The binder, an antibody Fv, covered a lysine-rich helix on the 50S ribosomal protein L7ae of an unclassified Sulfurihydrogenibium, together with a neighboring loop and helical turn. All structures were generated by a model, and the effects on binding were predicted from those interfaces rather than measured.

Target sequence: MDLEAEKKVVSLLQFAYKSGKLRFGYENLHKLKGRYFLILAKDLSGNTKKNILKLNKFEIYFFKNKQELGKIFGKNNVGVIAVLEDNLGREIKRFLKG

Starting design: VH: EVQLQESGPSLVKPSQTLSLTCSVTGDSSTINLWSWIRKFPGNKLEYMGYIIDVETIYYHPSLKSRISITRDTSKNQYYLQLNSVTTEDTATYYCARTDSVYWGQGTSVTVSS VL: DIVLTQSPATLSVTPGDSVSLSCRASQSVGFFLHWYQQKSHESPRLLIKYVSESVSGIPSRFSGSGSGTDFTLSINSVETEDFGMYFCQQSKNDGDTFGGGTKLEIK

Backbone model:
């Protein structure tokens, strides 16, 4: 992913956050209603990756590490982001594909 | 439709290395997790480990000194290697995909002199 | 290791009966508990994931419940194809384990 695409994803994620379009954390993913895709930190543990893949409900993209993702939203560490797949979410996904 | 098939020797001598292959057909382009599981005589199941990609591999702590899980994406094959086997490694070995919906048929391995 | 204890070891029933199979964990596994069926000469088949989540292609007569350390697989109106072994599995931490199994057999 080039630097311009990365900056665009960060900017769009910040807007999605302010718009209430994101869900954080992996423990409630199995209960999500509606269409979501996931952004996962690259440094998630293997056990967390295993359990998310076992849900088999989501399209998955890896982006940044937990500390970097946290900074996007003014949080400490962020490992798992569910993104509502509306028009904004589809635009985020487009840049994540490269 | 995804199908998995285990292959390898049915008899291995103690102290040798057990090598098994999981061949996959109907694979998708999505990220997947591929597991190895074995069933001992007496119906005890043991989760041995998994591989997601070349950067994410897990081994059960009881096996980590002698297990290796690898892949060859060009052949759509996943490999289990278990070193220094004993008669306690006699089991049926399975490979399984991500959500454990797709399993191979299993391959029976006996470790005996 | 987290030990999963299944009971009873064997359950003898007549087709049409409704049954419950128990799985108890030595420590809390949260919602990271899954159920498998294995019939004679077949591979295990995932029935229920994450305590109660249905799996595509699995009959609705199978359901799961519980939390923490105590979990139940329920089969409403057992059919002849349901006889075989049932295993629970936990995936909470690195070191997944299976229960010892319950054999469901015809009375």
């Amino acid at each position: 992913m080039d630097l311009e695409a990365e900056k665009k994803v960060v900017s769009l994620l910040q807007f999605a956050y302010k718009s209430g379009k994101l869900r954080f954390g992996y423990e409630n993913l199995h209960k999500l209603k509606g269409r979501y895709f996931l952004i996962l930190a690259k440094d998630l543990s293997g056990n967390t990756k295993k359990n998310i893949l076992k849900l088999n409900k989501f399209e998955i993209y890896f982006f940044k590490n937990k500390q970097e993702l946290g900074k996007i939203f003014g949080k400490n560490n962020v490992g798992v982001i569910a993104v509502l797949e509306d028009n904004l979410g589809r635009e985020i996904k487009r840049f994540l594909k490269g | 439709e995804v199908q998995l098939q285990e292959s390898g020797p049915s008899l291995v001598k103690p102290s040798q290395t057990l090598s098994l292959t999981c061949s996959v057909t109907g694979d998708s382009s999505t990220i997947n997790l591929w597991s190895w599981i074995r069933k001992f005589p007496g119906n005890k199941l043991e989760y041995m480990g998994y591989i997601i990609d070349v950067e994410t591999i897990y081994y059960h702590p009881s096996l980590k000194s002698r297990i290796s899980i690898t892949r060859d994406t060009s052949k759509n094959q996943y490999y289990l290697q278990l070193n220094s086997v004993t008669t306690e490694d006699t089991a049926t070995y399975y490979c399984a995909r991500t959500d454990s919906v797709y399993w191979g048929q299993g391959t029976s391995v006996t470790v005996s002199s | 290791d987290i030990v999963l204890t299944q009971s009873p070891a064997t359950l003898s029933v007549t087709p049409g009966d409704s049954v419950s199979l128990s799985c108890r964990a030595s420590q809390s596994v949260g919602f990271f508990l899954h159920w498998y069926q294995q019939k004679s000469h077949e591979s295990p088949r995932l029935l229920i994931k994450y305590v109660s989540e249905s799996v595509s292609g699995i009959p609705s007569r199978f359901s799961g419940s519980g939390s923490g350390t105590d979990f139940t697989l329920s089969i409403n109106s057992v059919e002849t194809e349901d006889f075989g072994m049932y295993f629970c599995q936990q995936s909470k931490n690195d070191g997944d384990t299976f229960g010892g199994g319950t054999k469901l057999e015809i009375k």

Numbering is sequential along each chain, not by an antibody scheme. Binder residues are marked VH or VL, and unmarked residues belong to the target. The helical face ran from G46 to L55, with Y26, E27 and H30 alongside. The starting design served as the first baseline.

## Mutant 1

This mutant combined VH T to I at position 98 and S to D at position 100 with VL D to L at position 94 and D to G at position 96. It was predicted to bind far worse. In the baseline, VH T98 rested on L53, VH S100 hydrogen-bonded to K54, VL D94 grazed N47 and VL D96 formed a salt bridge with K50. Removing acids beside a basic helix may have been costly, but the mutant had no reliable pose and no substitution could be singled out.

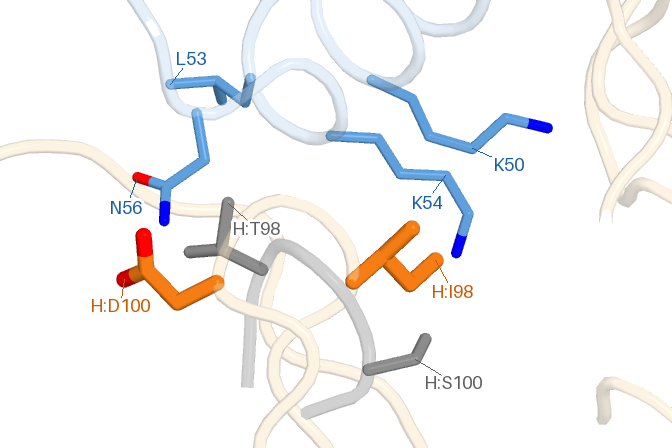
VH T98I and S100D are overlaid on the baseline pose near K50, L53, K54 and N56, with old side chains gray, new ones orange and target residues blue. Throughout, dashed lines are the polar contacts of just the one model drawn; the text counts only contacts that most of the models share.

## Mutant 2

VH R to G at position 97 came with VL F to G at position 32, S to A at position 91 and N to D at position 93. The calculation strongly disfavored the set. VL F32 had lain against Y26 and N51, and VL S91 had hydrogen-bonded to N51, while the other two positions only brushed the target. The model could not place the mutant with confidence, perhaps because both a ring and a hydroxyl were stripped from around N51.

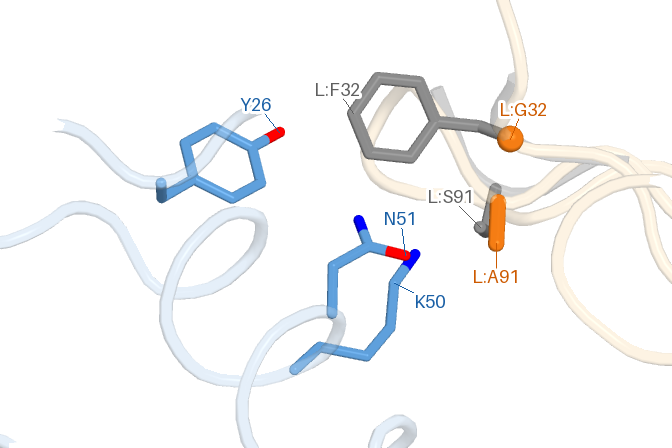
VL S91A and F32G are overlaid on the baseline pose beside Y26, K50 and N51.

## Mutant 3

VH N to G at position 32, together with VL F to S at position 31, K to R at position 92 and D to E at position 96, was predicted to strengthen binding. VL D96 had paired with K50, whereas the longer VL E96 lay along K50 and formed a salt bridge with K54. VL R92 kept the backbone hydrogen bond to N47, VL S31 gave up the phenylalanine's contacts with E27 and H30, and VH G32 just reached L53.

Glutamate's extra reach plausibly suited the two lysines, though its contribution was not isolated. All four substitutions entered the baseline.

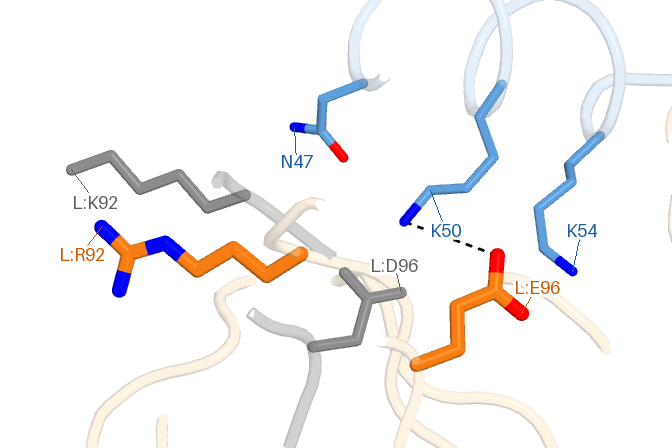
VL D96E and K92R are shown with N47, K50 and K54.

## Mutant 4

With VH T to V at position 98 alone, the design was expected to be a weaker binder. The backbone of VH T98 had hydrogen-bonded to K54, and valine only packed against that lysine. VH L33, I52 and T56 also lost packing on the helix's lysines, while VL gained some around Y26 and H30. Since valine has the same backbone and nearly the same shape, replacing the hydroxyl with a methyl may have shifted how the loop sat. Threonine stayed.

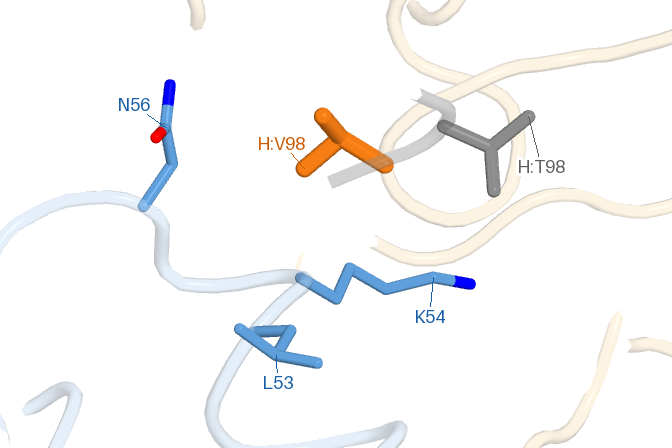
VH T98V is shown near L53, K54 and N56.

## Mutant 5

Four VH substitutions were combined: G to N at position 32, L to A at position 33, T to A at position 98 and S to G at position 100. The mutant was predicted to bind much worse, and no dependable pose emerged. VH L33 had packed against K50 and K54, and VH T98 had bonded to K54, while the other two were marginal. Alanine probably covered the lysines' hydrocarbon stems poorly, but the cause could not be separated.

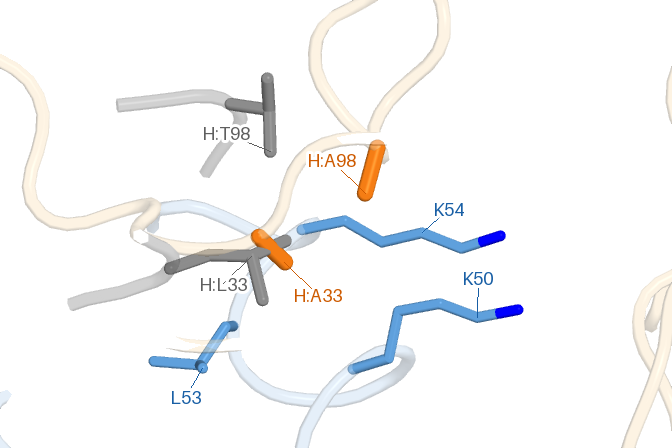
VH L33A and T98A are shown with K50, L53 and K54.

## Mutant 6

VH Y to M at position 50 was predicted to weaken binding sharply. The tyrosine had packed against K50, and the methionine mutant gave no trustworthy pose. Methionine offers neither a rigid ring nor a polar tip, so it probably could not fill tyrosine's role at this end of the helix.

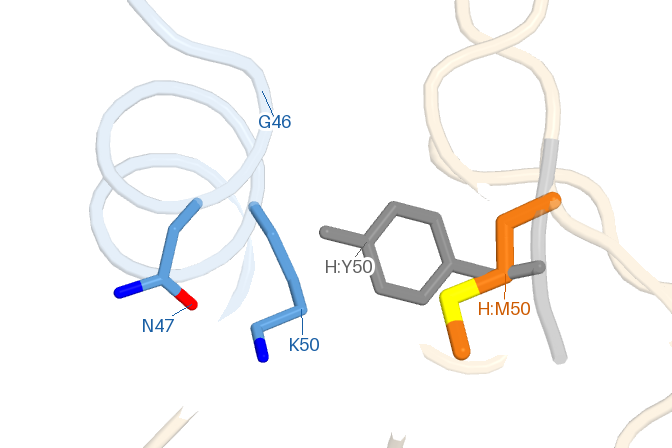
VH Y50M is shown beside G46, N47 and K50.

## Mutant 7

VL G to P at position 95 was strongly favored by the calculation. Neither residue made a steady contact with the target. Elsewhere, VL S31 gained packing on H30 and VL F32 on Y26 and E27, while VH I31 left F62, and VH T98 and VL H34 lost a hydrogen bond and packing, respectively, at K54.

The effect therefore appeared indirect. Proline restricts a backbone that glycine leaves flexible, and it may have held CDR-L3 in a shape that presented its neighbors well. This mutant became the baseline.

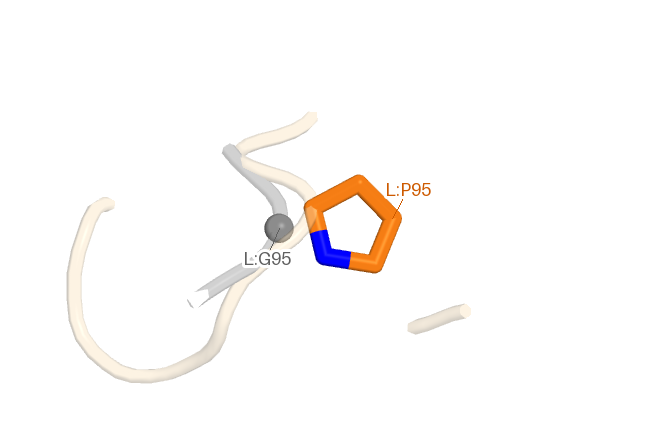
VL G95P is shown with the earlier binder overlaid on the new pose and no target residue close enough to draw.

## Mutant 8

A charge reversal, VL D to K at position 94, was expected to give a far weaker binder. In the new baseline, VL D94 formed a salt bridge with K50 and held N47 through packing and a backbone hydrogen bond. The mutant could not be confidently positioned. Lysine removed the partner for K50 and probably added repulsion.

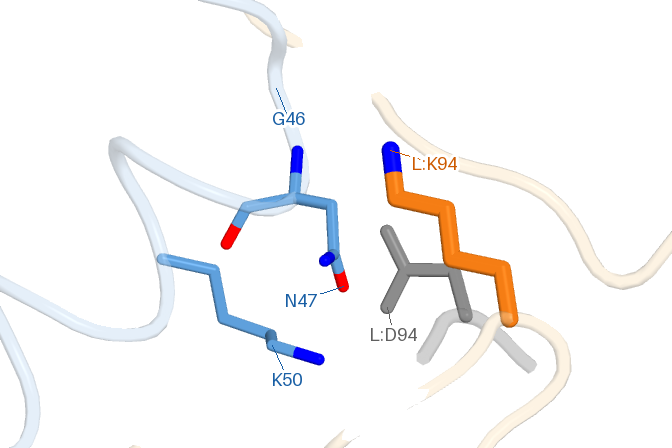
VL D94K is overlaid on the baseline pose near G46, N47 and K50.

## Mutant 9

The calculation heavily disfavored VL S to G at position 91. Serine had made backbone hydrogen bonds to K50 and N51, bonded to N51 through its side chain and packed on K54. Glycine kept only the bond to K50, and VL S31 and E53 both lost hold of H30. The small hydroxyl side chain seemed to anchor the loop at N51, and glycine may also have loosened the backbone.

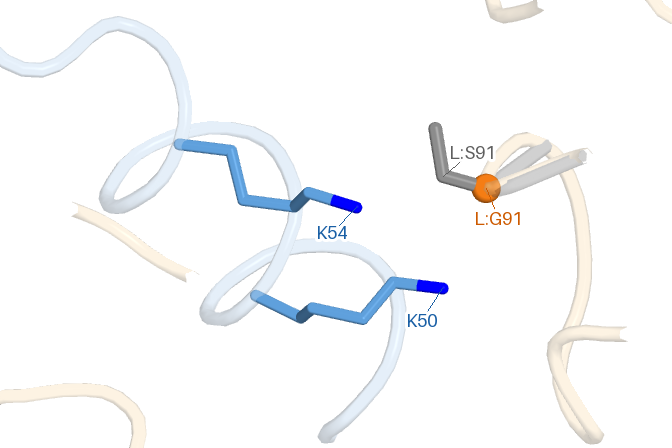
VL S91G is shown near K50 and K54, with the earlier binder overlaid on the new pose.

## Mutant 10

VH Y to S at position 58 left predicted binding essentially unchanged. Neither side chain touched the target consistently, although VH I31 picked up packing on L53. The ring appeared dispensable, but with no clear gain the baseline kept it.

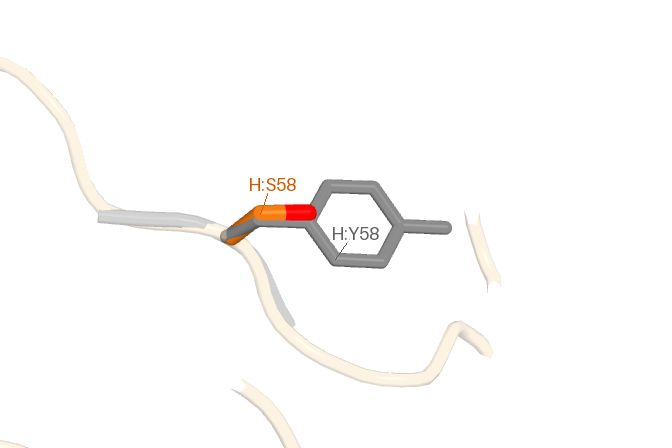
VH Y58S is shown with no target residue close enough to draw.

## Mutant 11

VH I to Y at position 52 was joined by VL Y to T at position 50, N to L at position 93 and D to L at position 94. Together they were predicted to weaken binding greatly, leaving no credible pose. VH I52 had rested on K49 and L53, VL Y50 on H30 and L55, and VL N93 only lightly on N47 and K50. Losing the salt bridge from VL D94 to K50 was a plausible contributor, as in mutant 8, but the altered packing could also have mattered.

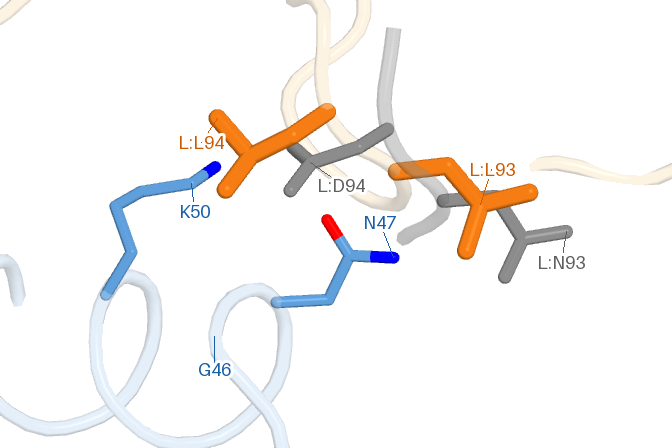
VL D94L and N93L are shown with G46, N47 and K50.

## Mutant 12

This mutant carried VH E to G at position 55 and D to S at position 99, plus VL F to R at position 32 and S to T at position 91. It was expected to be a much weaker binder. VL R32 formed a salt bridge with E27 and stayed on Y26, but lacked phenylalanine's packing on N51. VL T91 lost the side-chain bond to N51 and the backbone bond to K50. VH S99 touched K54 instead of L53, and VH position 55 remained out of contact. The new charge pair apparently did not offset the erosion around N51.

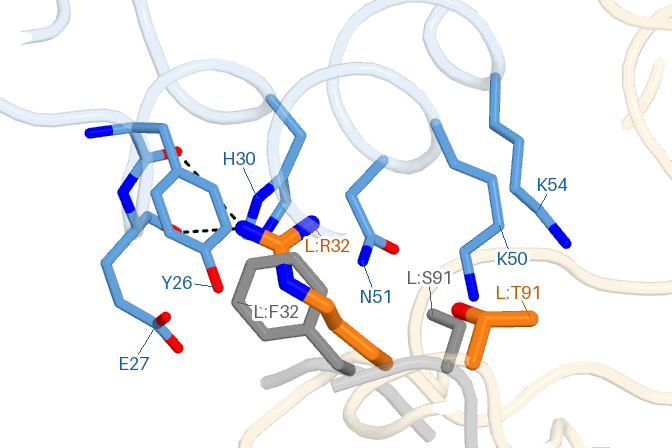
VL S91T and F32R are shown among Y26, E27, H30, K50, N51 and K54.

## Mutant 13

VH T to V at position 98 and S to G at position 100, combined with VL F to W at position 32 and R to I at position 92, were strongly disfavored by the calculation. VL W32 preserved the ring's contacts and added a hydrogen bond to the E27 backbone. VL I92, however, lost arginine's salt bridge with E27, and its backbone bonded to Y26 and N47 instead of N47 and N51. VH V98 packed on K50 and K54, and VH G100 no longer brushed N56. The missing salt bridge and the valine, already disfavored alone, were likely suspects, leaving tryptophan's own effect unknown.

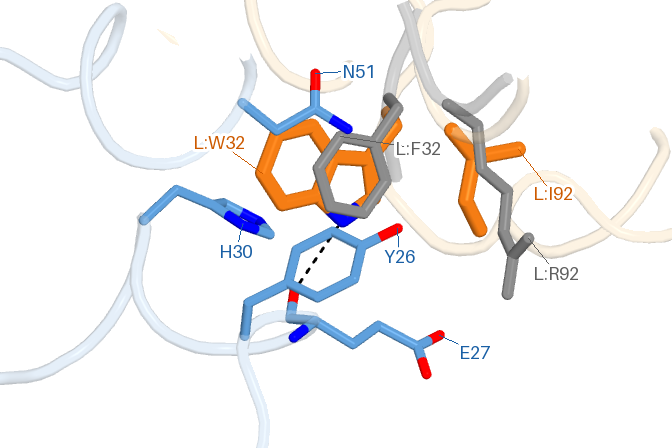
VL F32W and R92I are shown with Y26, E27, H30 and N51.

## Mutant 14

After VH S to P at position 100, the design was predicted to bind worse. Serine had only grazed N56, and proline made no steady contact. VH T98 gained packing on K54 as VH L33 lost it, and VL R92 lost its backbone bond to N51. So slight a direct contact hardly explained the result, and proline may have constrained CDR-H3 unhelpfully.

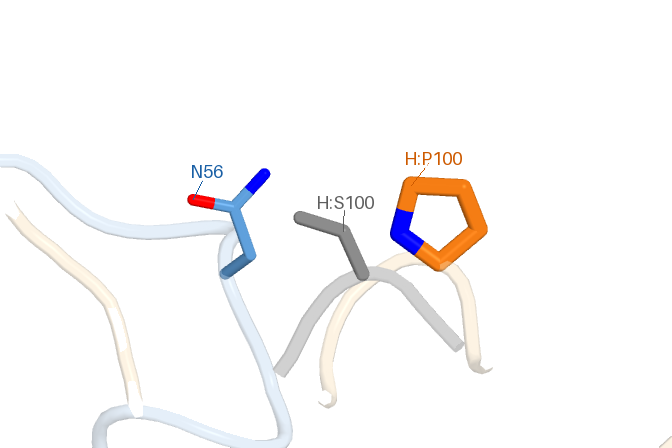
VH S100P is shown near N56.

## Mutant 15

VH Y to F at position 50 was predicted to weaken binding substantially. Phenylalanine still packed on K50 but could not make tyrosine's hydrogen bond to the G46 backbone. VL S91, R92 and D94 also lost backbone bonds to K50, N51 and N47, respectively. The hydroxyl thus seemed to help align the whole helix, which would also fit the result with methionine.

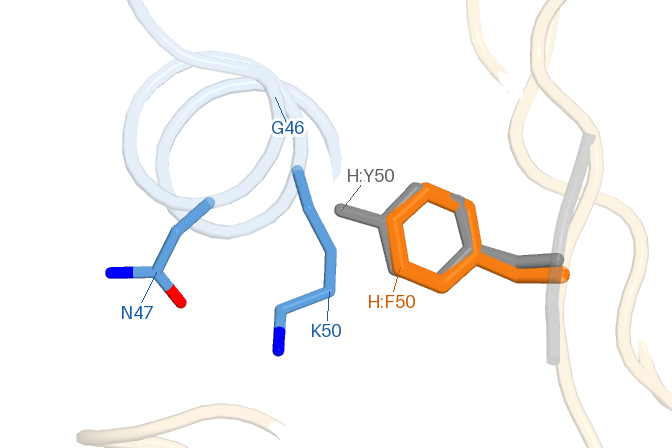
VH Y50F is shown beside G46, N47 and K50.

## What the predictions favored

The best design was mutant 7, which carried VH N to G at position 32 and VL F to S at position 31, K to R at position 92, G to P at position 95 and D to E at position 96. It was predicted to bind far better than the starting design, with moderate confidence in the modelled interface.

Final design: VH: EVQLQESGPSLVKPSQTLSLTCSVTGDSSTIGLWSWIRKFPGNKLEYMGYIIDVETIYYHPSLKSRISITRDTSKNQYYLQLNSVTTEDTATYYCARTDSVYWGQGTSVTVSS VL: DIVLTQSPATLSVTPGDSVSLSCRASQSVGSFLHWYQQKSHESPRLLIKYVSESVSGIPSRFSGSGSGTDFTLSINSVETEDFGMYFCQQSRNDPETFGGGTKLEIK

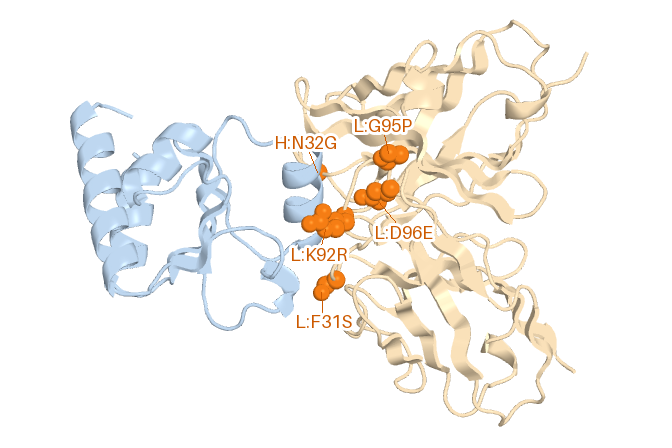
The final complex is shown with the target pale blue, the binder pale orange and the side chains that differ from the start as orange spheres.

The predictions favored a shaped, acidic CDR-L3 against the lysine-rich helix, with aspartate at VL 94 for K50, serine at VL 91 for N51 and proline at VL 95 behind them. Tyrosine at VH 50 supplied both a ring for K50 and a hydroxyl for the G46 backbone. Single substitutions supported each of these choices.

Other features were seen in the model but never tested alone. VL E96 paired with K50 and K54, and VL R92 with E27. Aromatic VL F32 and Y50 covered Y26, N51, H30 and L55, while aliphatic VH L33 and I52 lay on the lysine stems and L53.

The calculation argued against a positive charge at VL 94, glycine at VL 91, valine at VH 98, proline at VH 100 and any loss of the hydroxyl at VH 50.